Client: The target is an SCP2 sterol-binding domain-containing protein from Brevibacillus.

Target sequence: MSEVEIALSKFIANTNSKPCEIAGFNAVYHITLQGKEVGEYEVIFANDRASYQRGFTLDAGCIVELSEADLLKWLNGQLNPAASIITGKLKIQGDMLFSIKLQTLLHTFQI

Starting nanobody: QVQLQESGGGLVQAGGSLRLSCAASGSDLSNAAMGWYRQAPGKEREFVATINFNEIPFYADSVKGRFTISRDNAKNTVYLQMNSLKPEDTAVYYCAVRKISYSRRRISPRYWGQGTQVTVSS

Co-folded model of the target and the binder:
Amino acid sequence: MSEVEIALSKFIANTNSKPCEIAGFNAVYHITLQGKEVGEYEVIFANDRASYQRGFTLDAGCIVELSEADLLKWLNGQLNPAASIITGKLKIQGDMLFSIKLQTLLHTFQI
Amino acid sequence: QVQLQESGGGLVQAGGSLRLSCAASGSDLSNAAMGWYRQAPGKEREFVATINFNEIPFYADSVKGRFTISRDNAKNTVYLQMNSLKPEDTAVYYCAVRKISYSRRRISPRYWGQGTQVTVSS
């Protein structure tokens, strides 16, 4: 497993340890890693659970693009998402409520 | 190449139930998402439900609690159990399959069935 996949797996496990924080939340996110040919991850919140897989099969409500290094920082609680958006290091497109919810979950369940 | 064969449509009274089935055949259906879309007369085709290979379902808000999607991975078959049907559910229902994509530039195409008519009368 790559470093990103290890980190994502820990974030997913942390989130699933407190399912009340995602109860009733249904969303699909696409994460793409800048500068990587292989760096597509689909994160799914459904049935009061979180999961992820590599590759896309569903339409996403929110698309996230950043470097691998910045994703690792974000998962470790070391990235300021607002500042990263302003500087262009973090690009988020899609439903704004889904964007805010993702940022909240990443902060709450940082590894 | 993916071929889709739908069944289970028909006429039903409001409050009734129908179960749609769609068998998919073809190469490289590993990790494919399977689902249902519908198109009412004079409207655009709209999403109904989808289920990924890990059997995680996702529903349009208009059908949550009334419709249940499931799949049989051994048969590459997806099912839609439609309960508490309303006249507003009247539409042609299309089975759809999307192969997994690793491309950020191209979305894998959806493969479509011919559609099956569902008519809900009062």

Consultant: Every structure and outcome here is a model's prediction, not an experimental finding.

Client: Numbering sequentially along each chain, would mutating the nanobody's isoleucine 100 to tryptophan and tyrosine 102 to aspartate disrupt binding?

Consultant: Yes, predicted binding is severely disrupted. In the starting CDR3, Ile100 rests against target Gly55 and Thr57, and Tyr102 against target Arg54 and Gly55. The mutant has no reliable placement. Added bulk or a charge replacing a ring could be responsible, but the two can't be separated. The starting design remains the template, our best so far.

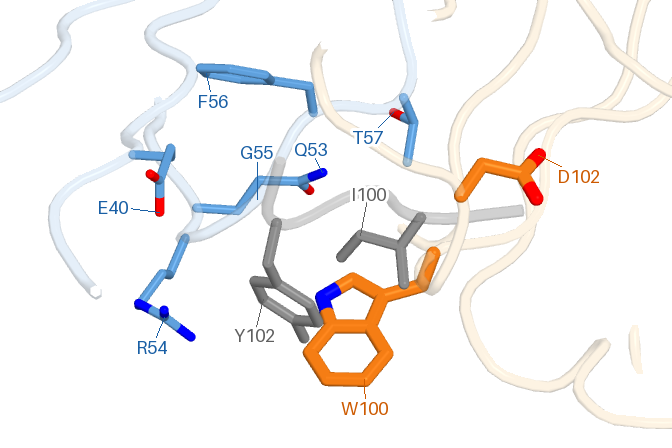
Isoleucine 100 to tryptophan and tyrosine 102 to aspartate, overlaid on the template's pose, with old side chains gray, new ones orange and target residues, including Arg54, Gly55 and Thr57, blue. Each close-up shows one of several predicted models, with close polar atoms joined by dashes; the text follows the consensus of the predictions, so the two can differ.

Client: Should arginine 104 to glycine be considered a gain-of-binding mutation?

Consultant: No, it is predicted to lose binding. In CDR3, Arg104 lies against target Thr32, hydrogen-bonds to the backbone of Leu33 and Lys36, and forms a salt bridge with Glu40. The mutant's pose is uncertain. Glycine offers no side chain and may make the loop too flexible.

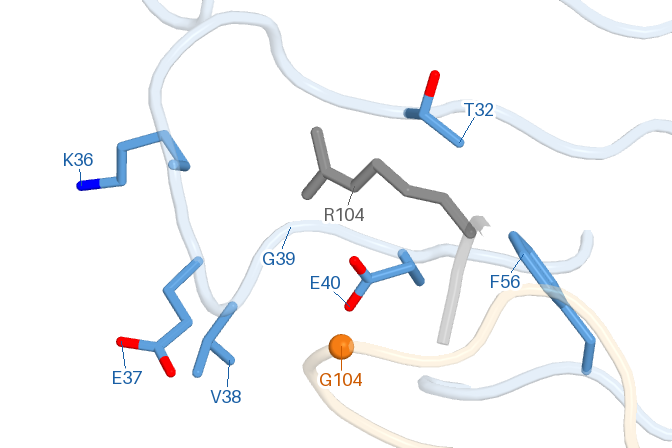
Arginine 104 to glycine, overlaid on the template's pose near target Thr32, Lys36 and Glu40.

Client: What's the binding outcome of serine 101 to glycine?

Consultant: A large predicted reduction. The nanobody's Ser101 shares a backbone-to-backbone hydrogen bond with target Phe56. Glycine could make that bond in principle, yet no convincing pose emerges, so serine may help hold the loop in shape.

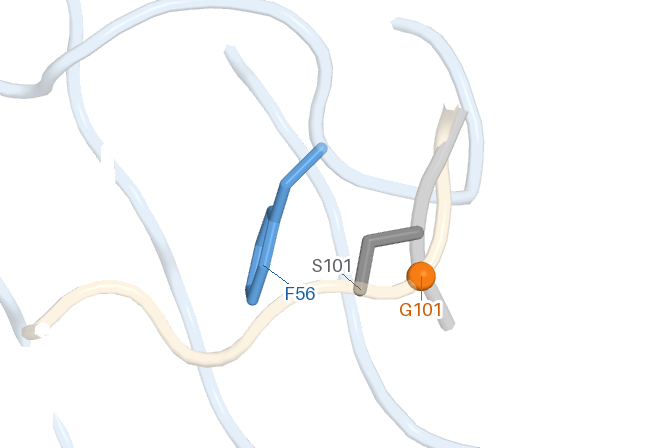
Serine 101 to glycine, overlaid on the template's pose beside target Phe56.

Client: Would asparagine 52 to threonine plus phenylalanine 58 to isoleucine disrupt binding?

Consultant: No, the pair enhances predicted binding and enters the template. Both sit in CDR2, where position 52 only grazes the target before and after. Phe58 lies against target Asn26 and Ala27, whereas Ile58 meets target Ile44 and Ala46, hydrophobic strand residues that plausibly suit its branched side chain. The nanobody's Ile107 also gains contact with target Phe56, while its Thr50 leaves target Leu58. Neither mutation can take the credit alone.

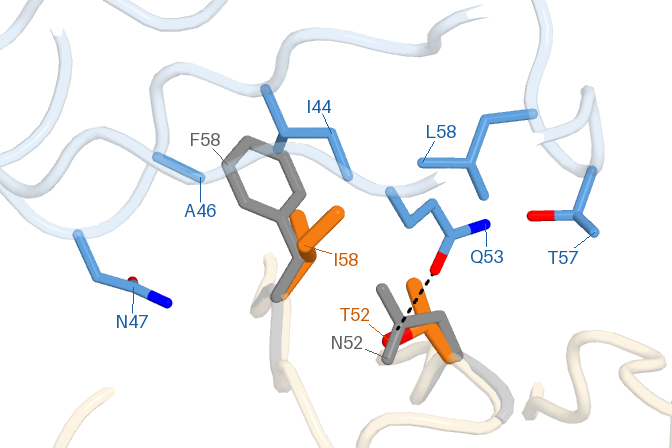
Asparagine 52 to threonine and phenylalanine 58 to isoleucine near target Ile44 and Ala46, with the old nanobody overlaid on the new pose.

Client: Does serine 101 to leucine count as a gain of binding?

Consultant: No, it loses heavily in the prediction. Serine's backbone bonds to target Phe56, but the leucine mutant can't be placed with confidence. Perhaps this stretch of CDR3 accommodates a bulky hydrophobic residue poorly.

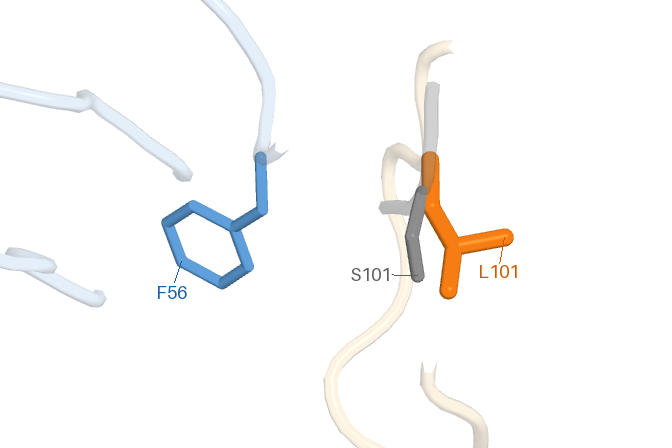
Serine 101 to leucine beside target Phe56.

Client: What's the outcome of threonine 52 to serine?

Consultant: A reduction in predicted binding. Thr52 brushes target Ile44, Gln53 and Leu58, while serine brushes only the first two. The nanobody's Ile107 also shifts from target Phe56 to His30. Threonine's methyl group may help seat the nanobody, though such faint contacts explain little.

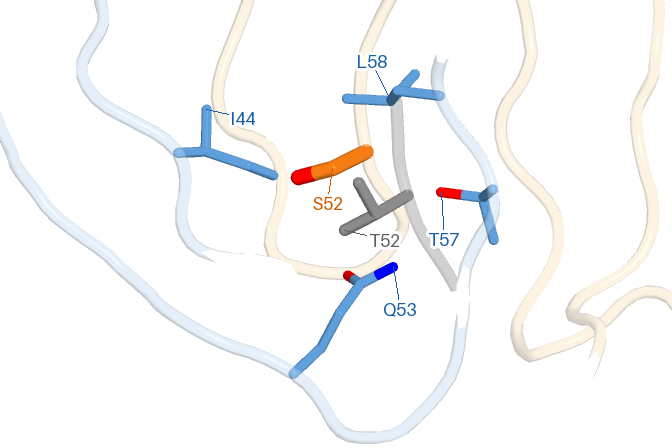
Threonine 52 to serine near target Ile44, Gln53 and Leu58.

Client: Would arginine 104 to serine disrupt binding?

Consultant: No, it enhances modelled binding and is carried forward. In the template it replaces, Arg104 still leans on target Thr32 but no longer has its earlier hydrogen bonds or salt bridge. Serine just skims target Thr32 and Phe56, and the nanobody's Ile58 loses target Ala46. These contacts don't explain the gain, though shedding a long, unpaired charged side chain might help.

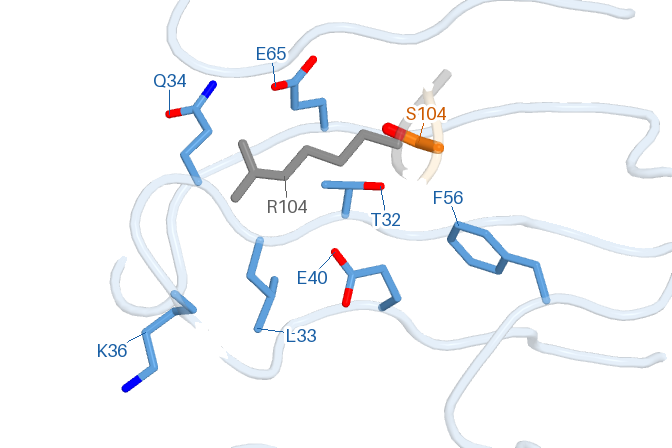
Arginine 104 to serine near target Thr32, Glu40 and Phe56.

Client: Should isoleucine 107 to methionine be considered a gain-of-binding mutation?

Consultant: Yes, it gains predicted binding, and this mutant becomes the template. In CDR3, Ile107 contacts target Phe56, while methionine reaches His30 and Thr57 as well. Its longer, flexible side chain seems better able to span this strand and loop of the target.

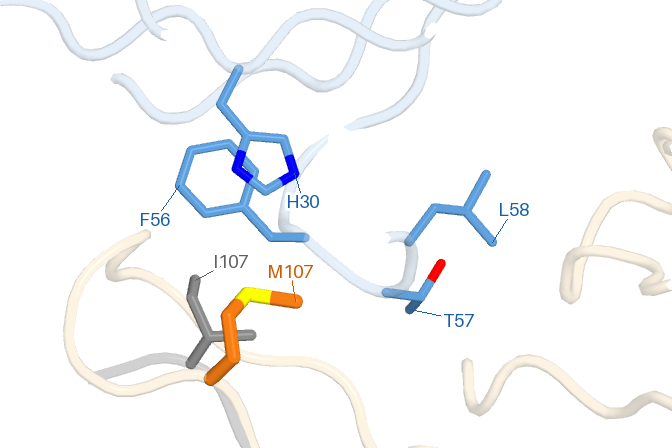
Isoleucine 107 to methionine with target His30, Phe56, Thr57 and Leu58.

Client: What does serine 104 to phenylalanine do to binding?

Consultant: The prediction is a large reduction. In the current template, Ser104 hydrogen-bonds to target His30 and sits against Ile63. Phenylalanine touches target Phe56, Ile63 and Glu65 but can't make that bond, and the nanobody's Met107 loses target Thr57. The ring probably sacrifices a useful polar contact and disturbs neighbouring packing.

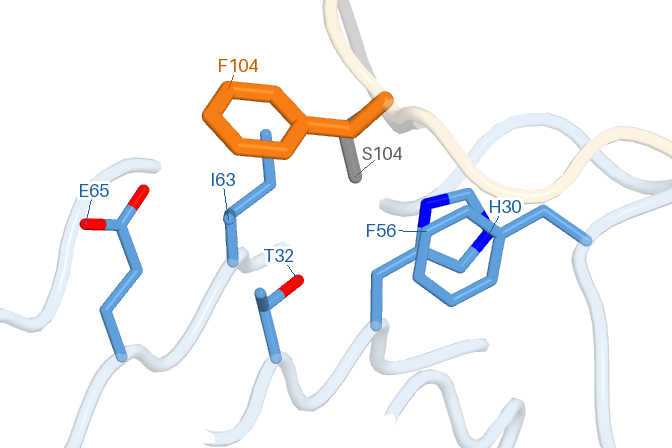
Serine 104 to phenylalanine among target His30, Phe56, Ile63 and Glu65.

Client: Would arginine 110 to histidine disrupt binding?

Consultant: No, predicted binding looks undisturbed, and the template stays as it is. Arg110 in CDR3 forms a salt bridge with target Asp59, whereas histidine finds no lasting contact. The nanobody's Ile58 also loses target Ile44. The bridge apparently contributes little.

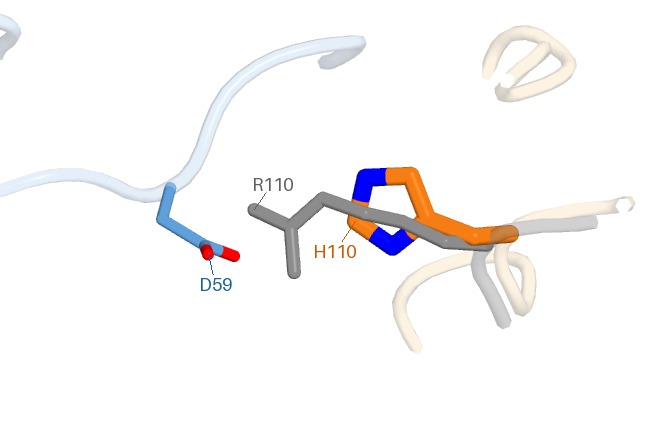
Arginine 110 to histidine near target Asp59.

Client: Is serine 101 to methionine a gain-of-binding mutation?

Consultant: No, it is expected to lose binding. The backbone hydrogen bond to target Phe56 survives, so the contacts don't account for the loss.

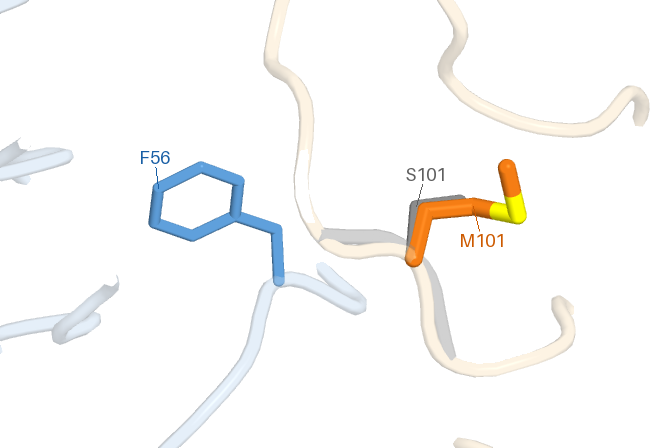
Serine 101 to methionine beside target Phe56.

Client: What's the binding outcome of arginine 110 to asparagine?

Consultant: No meaningful shift is predicted, so the template keeps arginine. Asparagine gives up the salt bridge to target Asp59 without finding another steady partner, while the nanobody's Met107 picks up target Leu58. Again the bridge looks dispensable.

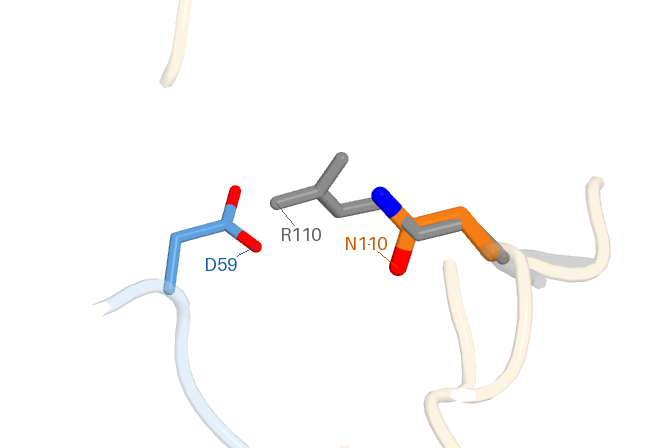
Arginine 110 to asparagine near target Asp59.

Client: Would serine 101 to lysine disrupt binding?

Consultant: Yes, modelled binding is badly disrupted. The backbone bond to target Phe56 persists, and the nanobody's Met107 even adds target Leu58, so the contacts offer no explanation. With glycine, leucine and methionine also faring worse, I infer that the loop prefers a small side chain without glycine's flexibility.

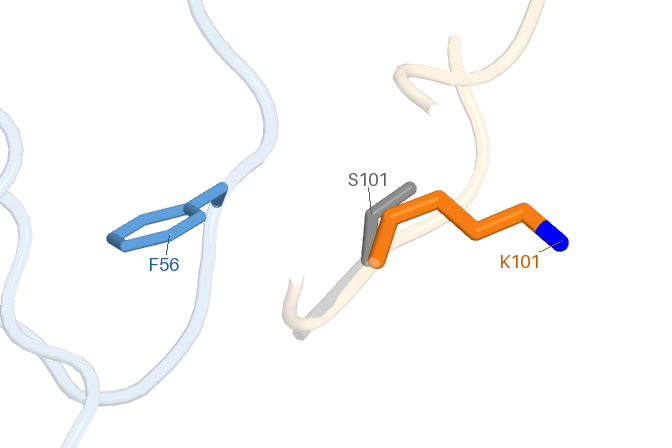
Serine 101 to lysine beside target Phe56.

Client: Should the nanobody's isoleucine 56 to phenylalanine be considered a gain of binding?

Consultant: Yes, it gains predicted binding and joins the template. Ile56 in CDR2 touches target Ile44 and Ser51. The ring keeps both and adds Ala46, Arg49 and Ala50, suggesting that a broad, flat side chain covers this strand surface better. The nanobody's Asn54 gains a hydrogen bond to the backbone of target Tyr52, and its Ile58 regains target Ala46, though its Thr52 loses target Leu58.

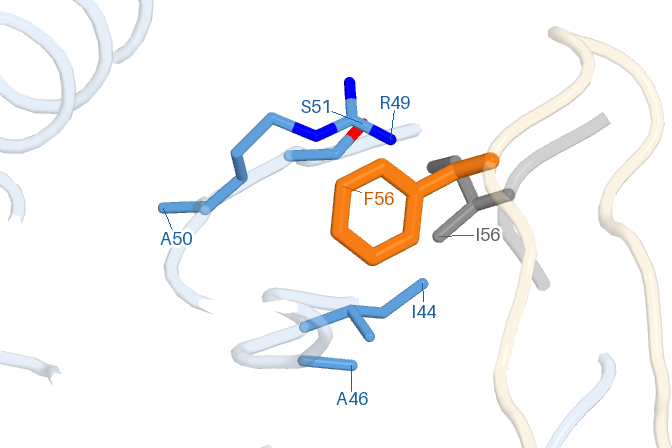
Isoleucine 56 to phenylalanine with target Ile44, Ala46, Arg49, Ala50 and Ser51.

Client: What's the outcome of returning phenylalanine 56 to isoleucine while changing methionine 107 to leucine?

Consultant: A predicted reduction. Position 56 falls back to target Ile44 and Ser51. Met107 spans target His30, Phe56, Thr57 and Leu58, but leucine keeps only His30. The nanobody also loses its Asn54 hydrogen bond and its Ile58 contact with target Ala46. New contacts from its Thr52, Arg98 and Ser104, to target Leu58, Thr57 and His30 respectively, don't compensate. Removing the ring probably costs binding, given the previous mutant, but leucine's share is unknown.

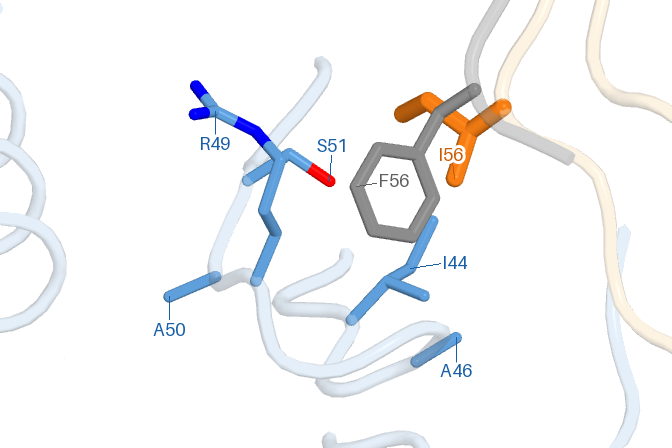
Phenylalanine 56 to isoleucine near target Ile44, Ala46 and Ser51.

Client: Would serine 104 to aspartate together with arginine 110 to asparagine disrupt binding?

Consultant: Yes, predicted binding falls sharply. Neither new residue holds a steady contact, so position 104 loses target His30 and Ile63, and position 110 loses target Asp59. Since asparagine alone is neutral on an earlier template, aspartate is the likelier cause, perhaps because its charge is costly to bury near target Ile63.

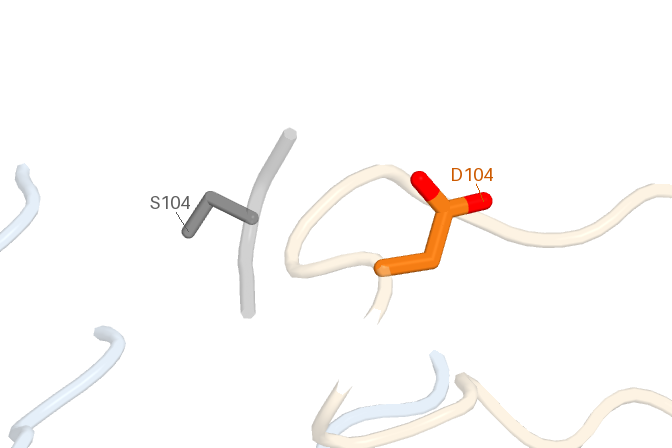
Serine 104 to aspartate, with the old nanobody overlaid on the new pose.

Client: Does lysine 99 to tyrosine count as a gain of binding?

Consultant: No, a large loss is predicted. Lys99 in CDR3 makes only glancing contact with target Phe56 and Thr57, yet the mutant has no dependable pose. Those contacts don't explain it, and an effect on loop shape is only a possibility.

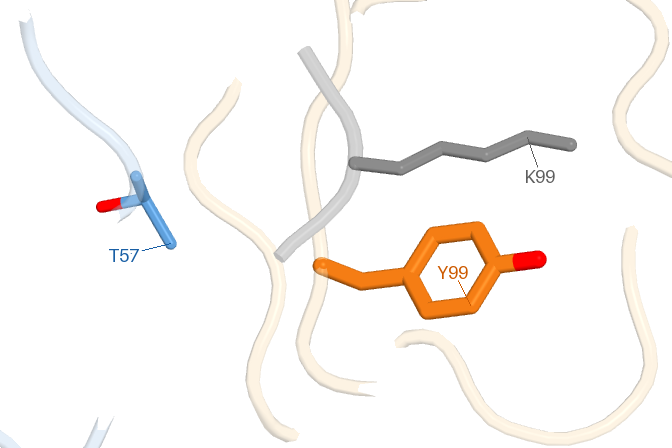
Lysine 99 to tyrosine near target Thr57.

Client: Which design is best overall?

Consultant: The template carrying asparagine 52 to threonine, isoleucine 56 to phenylalanine, phenylalanine 58 to isoleucine, arginine 104 to serine and isoleucine 107 to methionine. It is predicted to bind far better than the start, with a confidently modelled interface.

Final sequence: QVQLQESGGGLVQAGGSLRLSCAASGSDLSNAAMGWYRQAPGKEREFVATITFNEFPIYADSVKGRFTISRDNAKNTVYLQMNSLKPEDTAVYYCAVRKISYSSRRMSPRYWGQGTQVTVSS

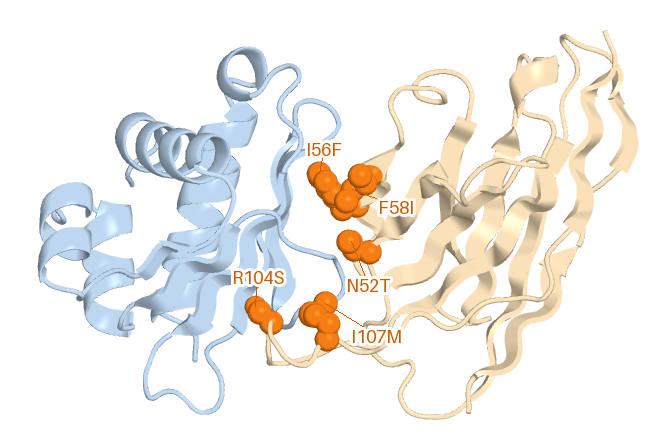
The final complex, with the target pale blue, the nanobody pale orange and side chains that differ from the start as orange spheres.

Client: So what does this target want from a binder?

Consultant: The predictions favor hydrophobic coverage of the target's strands around Ile44 and Ala46, using an aromatic ring at nanobody position 56 and isoleucine at 58, the latter supported only together with Thr52. Nearby, the nanobody's Asn54 and the backbone of its Pro57 hydrogen-bond to target Tyr52 and Asn47, respectively.

Along the target's loop from Gly55 to Asp59, they favor a long, flexible methionine at nanobody position 107 and serine at 101, whose backbone bonds to target Phe56. The nanobody's Ala33, Ile100 and Tyr102 add packing there, and its Arg98 pairs with target Asp59, while its Arg110 looks replaceable. At position 104, a small, neutral serine suits target His30 and Ile63.

On the nanobody, the predictions argue against glycine or larger side chains at 101, glycine, phenylalanine and probably aspartate at 104, serine at 52, tyrosine at 99, and tryptophan at 100 combined with aspartate at 102.